Mutations in a nanobody designed against a Bacteroidota CYTH domain-containing protein

The target is a CYTH domain-containing protein from Bacteroidota: MRPFEIKFDFPVASSELKISLNAIAELHHSEPYYRVRDFSLTNGEKNNEHHSVLPDQEIKRIKRNGSYVWVHKDSERESDLSIAIGAGIESRIPKQELNKS

The starting binder is a nanobody, numbered sequentially: QVQLVESGGGSVQAGGSLRLSCAASGYVFDILPMAWFRQAPGKGDERVAVIIKTTGRTNYADSVKGRFTISQDNAKNTVYLQMNSLKPEDTALYYCASRSVYSKNGDYDNWGQGTQVTVSS

A model of the two together, with the target as the first chain:
């Protein structure tokens, strides 16, 4: 699958302190996970000379206890960030396509 | 690895001021929040101030609003807590903390050792 842009809100401190981010997501060519890179603030404000405000993430969607969750690829741990990125991917890719994986 | 080191604690009379510092090493992501917590004798932890360094947005506990100010110096990778109009009930061990990209439920997962603030009548 070709790379695509996502937008998501990351709850950095509380429900009232959220940061809106853009990133580029790309499904890995042979394994069922996404590489997510080039994180930037959505509001168009410059991040000065920096290209990304977060390190690259590897995120996958797995079935756990009868439902799907978004986790970090290697640890399979769910985090506030993996949940937020997952929501961004789901806004771009219909669930029927996600379930084909 | 993030290491957080607090300084600036001490003893002061009520009405006085102190400035706490939290120097971070290994902290690379300004979008993640830093916070000051305190633990008074016989009480649980209280989050007193939060800053998101990239936006400058802050949040304060009601007990310190108007008296405490959290701020940053990006060149020194340091966060400050300016404490004015100190009261005896502000006596506590003050900690700084930060979140990593792996935290869940808003949890802070990097903590300093703390610096003692004692406010006498």
């Amino acid at each position: 699958m070709r790379p695509f842009e996502i937008k998501f809100d990351f709850p950095v401190a509380s429900s009232e302190l959220k940061i809106s981010l853009n990133a580029i997501a790309e499904l890995h060519h042979s394994e069922p996970y996404y590489r997510v890179r080039d994180f930037s603030l959505t509001n168009g404000e410059k991040n000065n000379e920096h290209h990304s405000v977060l390190p690259d993430q590897e995120i996958k969607r797995i079935k756990r206890n009868g439902s799907y969750v978004w986790v970090h690829k290697d640890s399979e741990r769910e985090s506030d960030l993996s949940i937020a990125i997952g929501a961004g991917i789901e806004s771009r890719i219909p669930k029927q396509e996600l379930n084909k994986s | 690895q993030v290491q957080l080191v607090e300084s600036g604690g001490g003893s002061v009379q009520a009405g006085g001021s102190l400035r706490l510092s939290c120097a971070a090493s290994g902290y690379v992501f300004d979008i993640l929040p830093m916070a000051w917590f305190r633990q008074a004798p016989g009480k649980g932890d209280e989050r007193v101030a939060v800053i998101i360094k990239t936006t400058g947005r802050t949040n304060y506990a009601d007990s310190v609003k108007g008296r405490f100010t959290i701020s940053q110096d990006n060149a020194k990778n340091t966060v400050y807590l300016q404490m004015n109009s100190l009261k005896p009930e502000d006596t506590a061990l003050y900690y700084c903390a930060s979140r990593s990209v792996y935290s869940k439920n808003g949890d802070y997962d990097n903590w300093g050792q703390g610096t003692q603030v004692t406010v006498s009548s």

All structures and binding outcomes described here come from prediction rather than measurement.

Round 1 tests Leu32Trp, Asn59Phe and Ser103Lys. Leu32 rests on target Phe10, Asn59 has no stable partner, and Ser103 hydrogen-bonds to target Asp80, backbone to backbone. For this variant, predicted binding strength shrinks sharply, so the starting design remains the parent. Phe59 reaches target Leu17 and Lys103 keeps the backbone bond, but Trp32 loses contact, perhaps because it is too bulky.

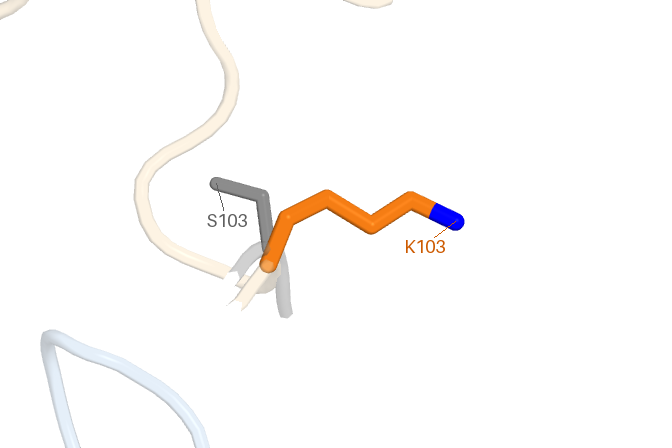
Ser103Lys, old side chain gray and new orange, with no target residue (blue in other close-ups) near enough to draw. These views use one predicted model apiece and draw its polar contacts as dashes; the text follows the consensus of the predictions, so the two can differ.

Round 2 introduces Arg99Met. The arginine forms a salt bridge with target Asp80 and hydrogen-bonds to the target backbone at Pro11 and Val12. The change seems to help predicted binding and is kept. Met99 lies against target Val12 and Ala13, suggesting that nonpolar packing here can outweigh the lost polar bonds.

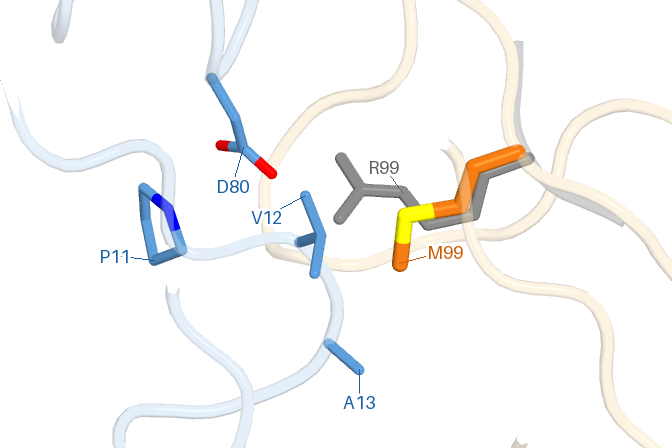
Arg99Met with target Pro11, Val12, Ala13 and Asp80.

Round 3 combines Ile52Val, Thr55Asn and Lys104Arg. Ile52 contacts target Val12, Leu17 and Ile19, which Thr55 also grazes, while Lys104 lies along target Glu78 and Ser79, pairing with the glutamate. The computed verdict is essentially unchanged binding, and the parent stays. Val52 loses target Val12, while Arg104 keeps the salt bridge and adds target Ile83.

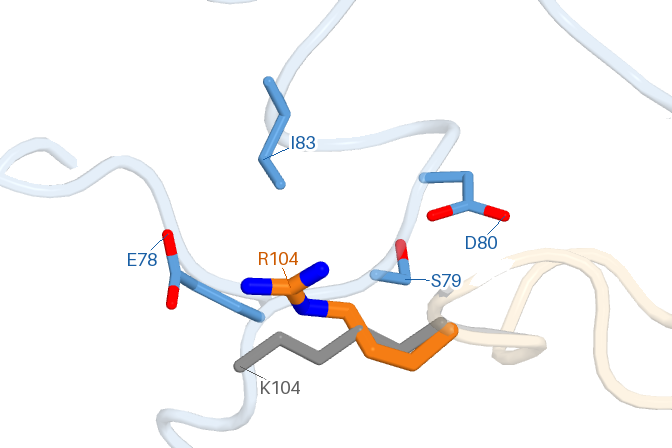
Lys104Arg with target Glu78, Ser79, Asp80 and Ile83.

Round 4 repeats only Ile52Val and Thr55Asn, both beside target Ile19. In effect, the pair leaves predicted binding as it was and is not kept. Val52 touches only target Ile19 and Asn55 has no lasting contact, so this patch seems to tolerate some loss of packing.

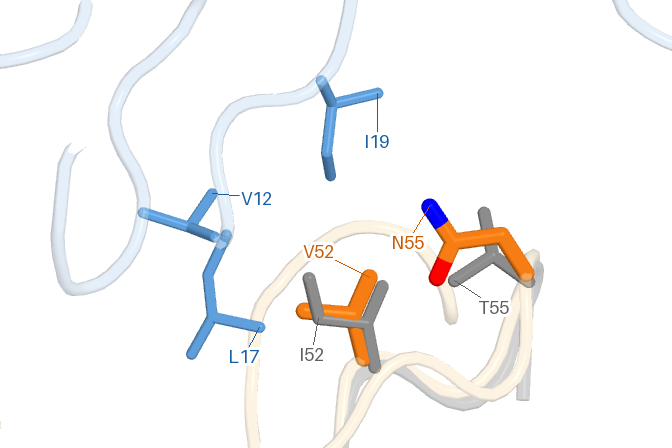
Ile52Val and Thr55Asn with target Val12, Leu17 and Ile19.

Round 5 tests Thr54Tyr, Tyr102Gln and Asn105Arg. Thr54 has no stable partner, Tyr102 rests on target His72, and the Asn105 backbone bonds to target Asp80. Modelled binding strength shrinks, and the variant is dropped. Tyr54 reaches target Leu41, Gln102 retains target His72 and bonds to Ser75, and Arg105 keeps the backbone bond. Losing the aromatic ring at 102, or the bond from binder Gly106 to target Asp80, may contribute.

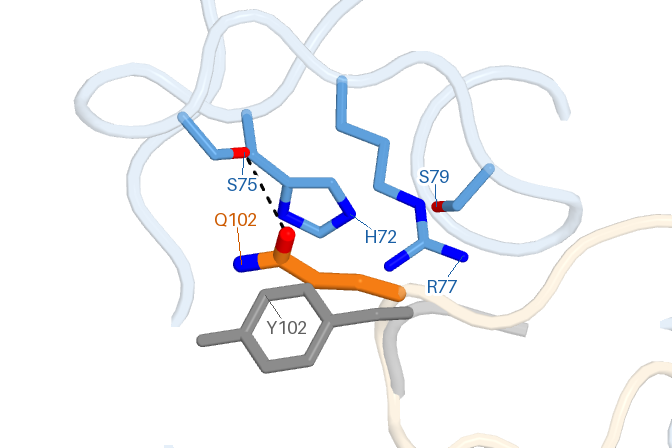
Tyr102Gln with target His72, Ser75, Arg77 and Ser79.

Round 6 isolates Lys104Arg, at the contact with target Glu78 and Ser79. The change seems to do little to predicted binding, and the parent stays. Arginine preserves the packing and salt bridge, suggesting that either positive side chain serves.

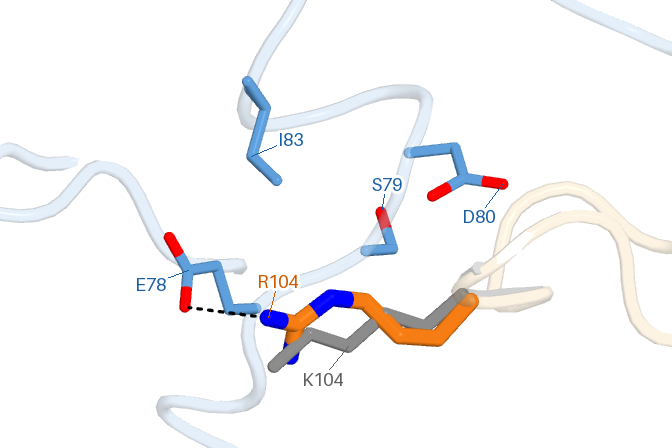
Lys104Arg beside target Glu78, Ser79, Asp80 and Ile83.

Round 7 combines Thr54Ala, Met99Tyr and Lys104Arg. Thr54 is unengaged, Met99 covers target Val12 and Ala13, and Lys104 pairs with target Glu78. The computed verdict is improved binding, and all three are carried forward. Tyr99 keeps the nonpolar contacts and hydrogen-bonds to target Asp80, while Ala54 stays unengaged and Arg104 holds the salt bridge. A ring bearing a hydroxyl plausibly suits this mixed surface, although its effect is not isolated.

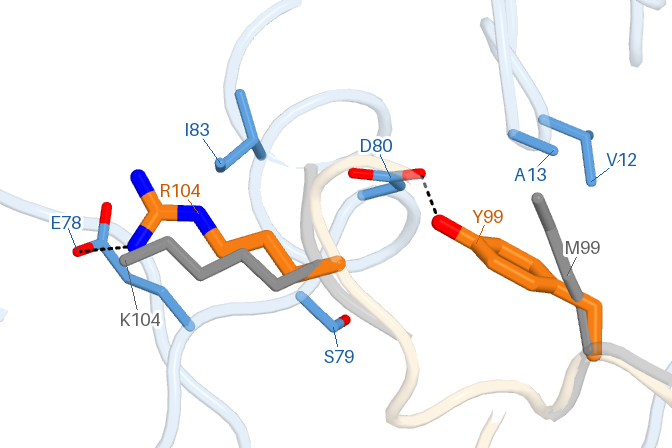
Lys104Arg and Met99Tyr with target Val12, Ala13, Glu78 and Asp80.

Round 8 tests Leu32Ile, Thr55Asn and Arg57Ser. Leu32 touches target Phe10 and Leu54, Thr55 has no stable partner, and Arg57 lies on target Leu17 while bonding to the target backbone at Glu16 and Lys18. What these mutations do is reduce predicted binding, so they are dropped. Asn55 only grazes target Ile19, and both Ile32 and Ser57 disengage, which may explain the decline.

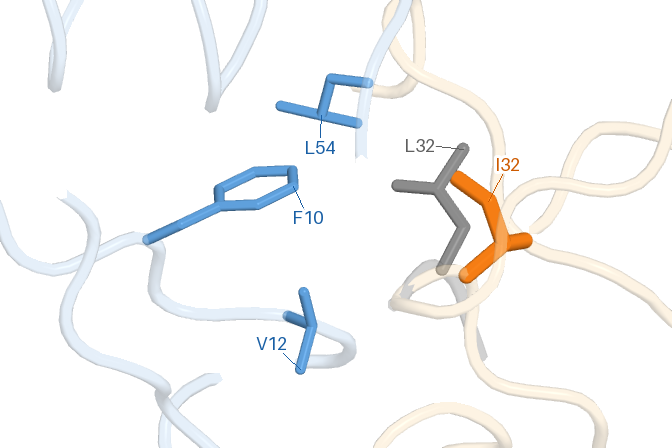
Leu32Ile with target Phe10, Val12 and Leu54.

Round 9 pairs Pro33Ala with Ile52Val. Pro33 rests on target Val12, and Ile52 on target Leu17 and Ile19. For this variant, predicted binding strength grows, and it becomes the parent. Ala33 only brushes target Val12, which Val52 now covers along with Leu17. Binder Ile31 loses its packing, but Arg47 gains a salt bridge to target Glu16 and Thr55 reaches target Leu41. The smaller side chains may let the nanobody settle differently.

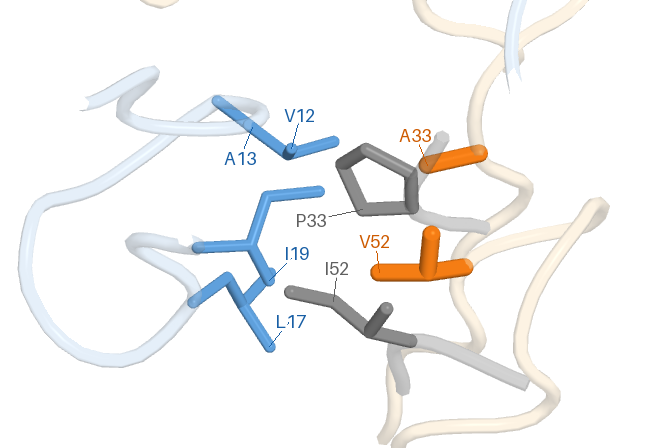
Ile52Val and Pro33Ala with target Val12, Ala13, Leu17 and Ile19.

Round 10 introduces Gly106Leu, where the binder backbone bonds to target Asp80. The change seems to make little difference to predicted binding and is not kept. Leu106 retains that bond and meets target Pro11, Ala13, Ser14 and Ser15. Tyr99 loses a bond to the target Ala13 backbone, possibly offsetting the added packing.

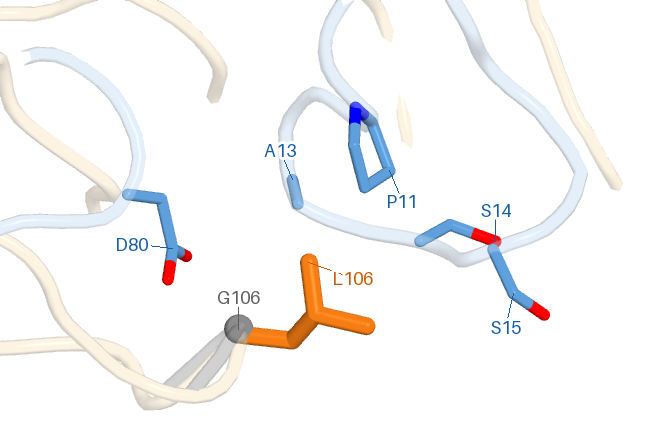
Gly106Leu with target Pro11, Ala13, Ser14, Ser15 and Asp80.

Round 11 tests Ala54Tyr, at a residue that grazes target Val53. The computed verdict is roughly unchanged binding, and alanine stays. Tyr54 contacts target Val53 and Pro55 and bonds through its backbone to target Asn47. Binder Phe29 and Val101 lose target Pro55, however, so the ring may merely trade one contact for another.

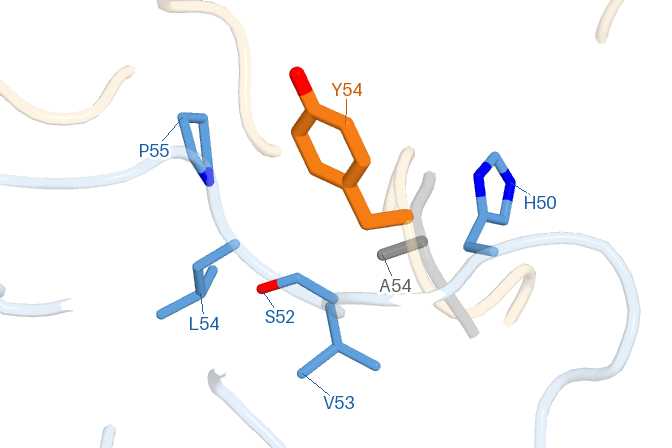
Ala54Tyr with target Val53, Leu54 and Pro55.

Round 12 combines Val52Pro, Tyr99Asn and Arg104Gln. Val52 covers target Val12 and Leu17, Tyr99 spans target Phe10 through Ala13 and Asp80, and Arg104 pairs with target Glu78. Their effect is to reduce predicted binding greatly, and the parent stays. Pro52 keeps its partners, but Asn99 makes only a bond to the target Val12 backbone, and Gln104 cannot form the salt bridge. Either loss could be responsible.

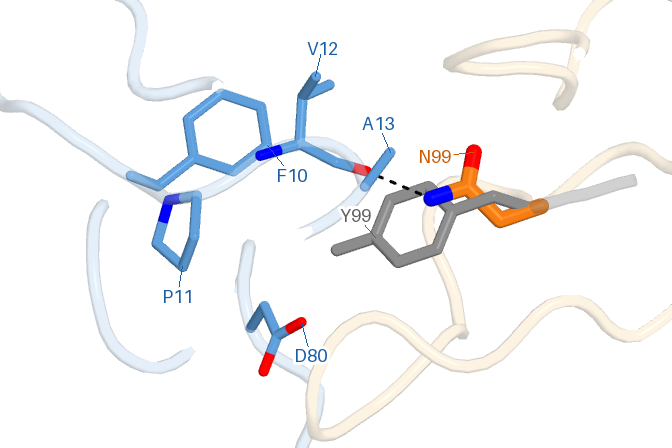
Tyr99Asn with target Phe10, Pro11, Val12, Ala13 and Asp80.

Round 13 tests Leu32Met, Ser103Asn and Arg104Tyr. Leu32 touches target Phe10 and Leu54, Ser103 bonds to the target Asp80 backbone, and Arg104 lies along target Glu78, Ser79 and Ile83. Expected binding strength shrinks sharply, and the variant is dropped. The new residues keep these partners, but the salt bridge to Glu78 disappears, suggesting that packing cannot replace positive charge at 104.

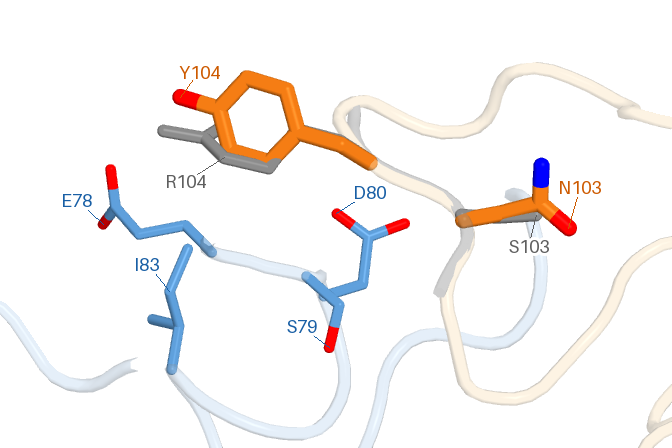
Arg104Tyr and Ser103Asn with target Glu78, Ser79, Asp80 and Ile83.

Round 14 combines Leu32Ile, Arg57Ser and Asn105Arg. Leu32 contacts target Phe10 and Leu54, Arg57 engages target Leu17 and Lys18, and the Asn105 backbone bonds to target Asp80. The changes seem to help predicted binding and are kept. Ile32 sits on target Phe10 and Val12, Ser57 grazes target Leu17, and Arg105 keeps the backbone bond. Binder Arg47 exchanges its salt bridge for bonds to the target backbone at Ala13 and Ser14. Two of these mutations also appear in round 8 and the third in round 5, so their value probably depends on the surrounding sequence.

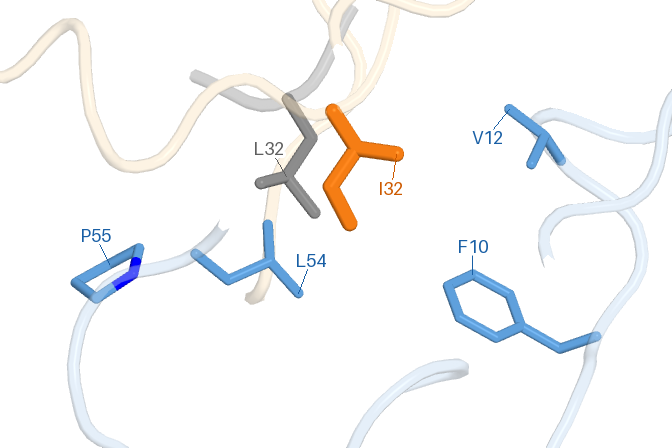
Leu32Ile with target Phe10, Val12, Leu54 and Pro55.

Round 15 tests Phe29Trp, Val101Asn and Gly106Leu. Phe29 brushes target Pro55, Val101 rests on target Leu81, and Gly106 bonds to target Asp80. The computed verdict is greatly reduced binding, and the parent stays. Trp29 remains peripheral, Asn101 trades target Leu81 for Gln57, and Leu106 touches target Ser14 but loses the Asp80 bond. A polar amide probably suits the leucine surface poorly, though the lost bond may also matter.

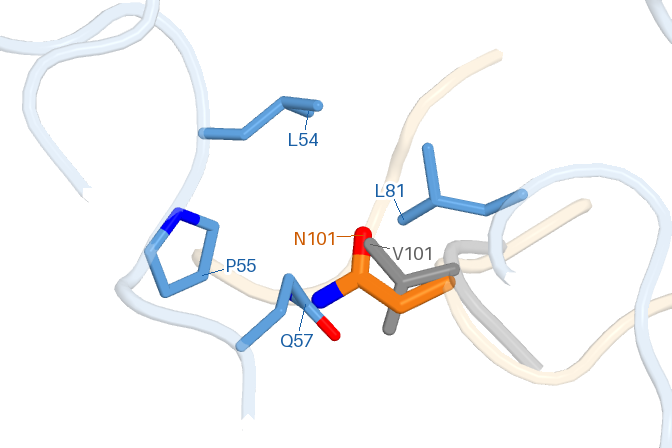
Val101Asn with target Leu54, Pro55, Gln57 and Leu81.

Round 16 combines Ser57Phe, Asn59Glu and Tyr99Pro. Ser57 grazes target Leu17, Asn59 touches that leucine and bonds to target Glu16, and Tyr99 contacts target Phe10, Val12, Ala13 and Asp80. What the set does is cut predicted binding sharply, so it is dropped. Phe57 and Glu59 contact target Leu17, but the Glu16 bond is gone and Pro99 retains only target Ala13. Loss of the tyrosine and repulsion between the glutamates are both plausible causes.

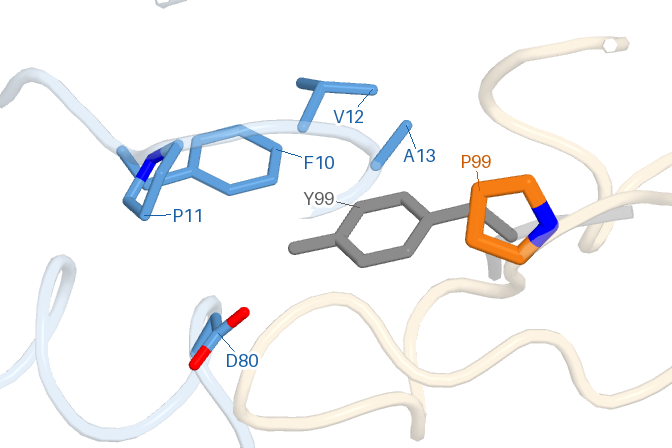
Tyr99Pro with target Phe10, Pro11, Val12, Ala13 and Asp80.

The best design comes from round 14 and is predicted to bind far better than the start, with a confidently modelled interface. It carries Leu32Ile, Pro33Ala, Ile52Val, Thr54Ala, Arg57Ser, Arg99Tyr, Lys104Arg and Asn105Arg.

Its sequence is: QVQLVESGGGSVQAGGSLRLSCAASGYVFDIIAMAWFRQAPGKGDERVAVIVKATGSTNYADSVKGRFTISQDNAKNTVYLQMNSLKPEDTALYYCASYSVYSRRGDYDNWGQGTQVTVSS

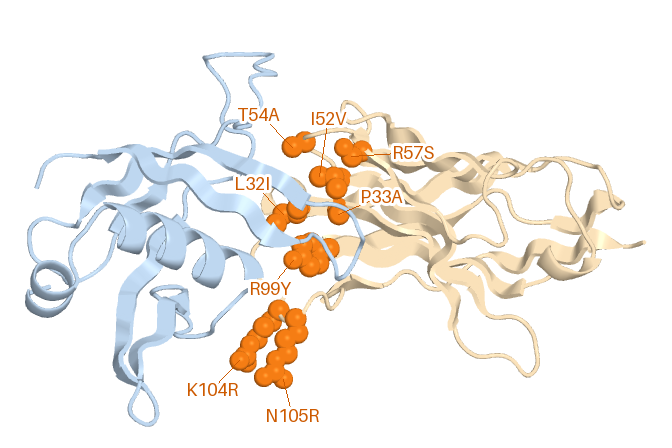
The final complex, with the target pale blue, the binder pale orange and mutated side chains as orange spheres.

The predictions favor an interface carried largely by the binder's CDR3 loop. Tyrosine at 99 joins target Phe10, Val12 and Ala13 to Asp80, nonpolar Val101 meets target Leu81, and lysine or arginine at 104 pairs with target Glu78. Tyr102 against target His72, and the backbone bonds from 103, 105 and 106 to target Asp80, also appear worth preserving. Elsewhere, moderately sized aliphatic residues at 32 and 52 suit target Phe10, Val12 and Leu17, while Arg47 and Asn59 supply hydrogen bonds to the target loop from Ala13 to Glu16.

Added bulk at binder position 54 or 106 alone brings no predicted gain. The predictions disfavor tryptophan at 32, asparagine or proline at 99, asparagine at 101, a neutral residue at 104 and an acid facing target Glu16, although each of these is tested only alongside other mutations.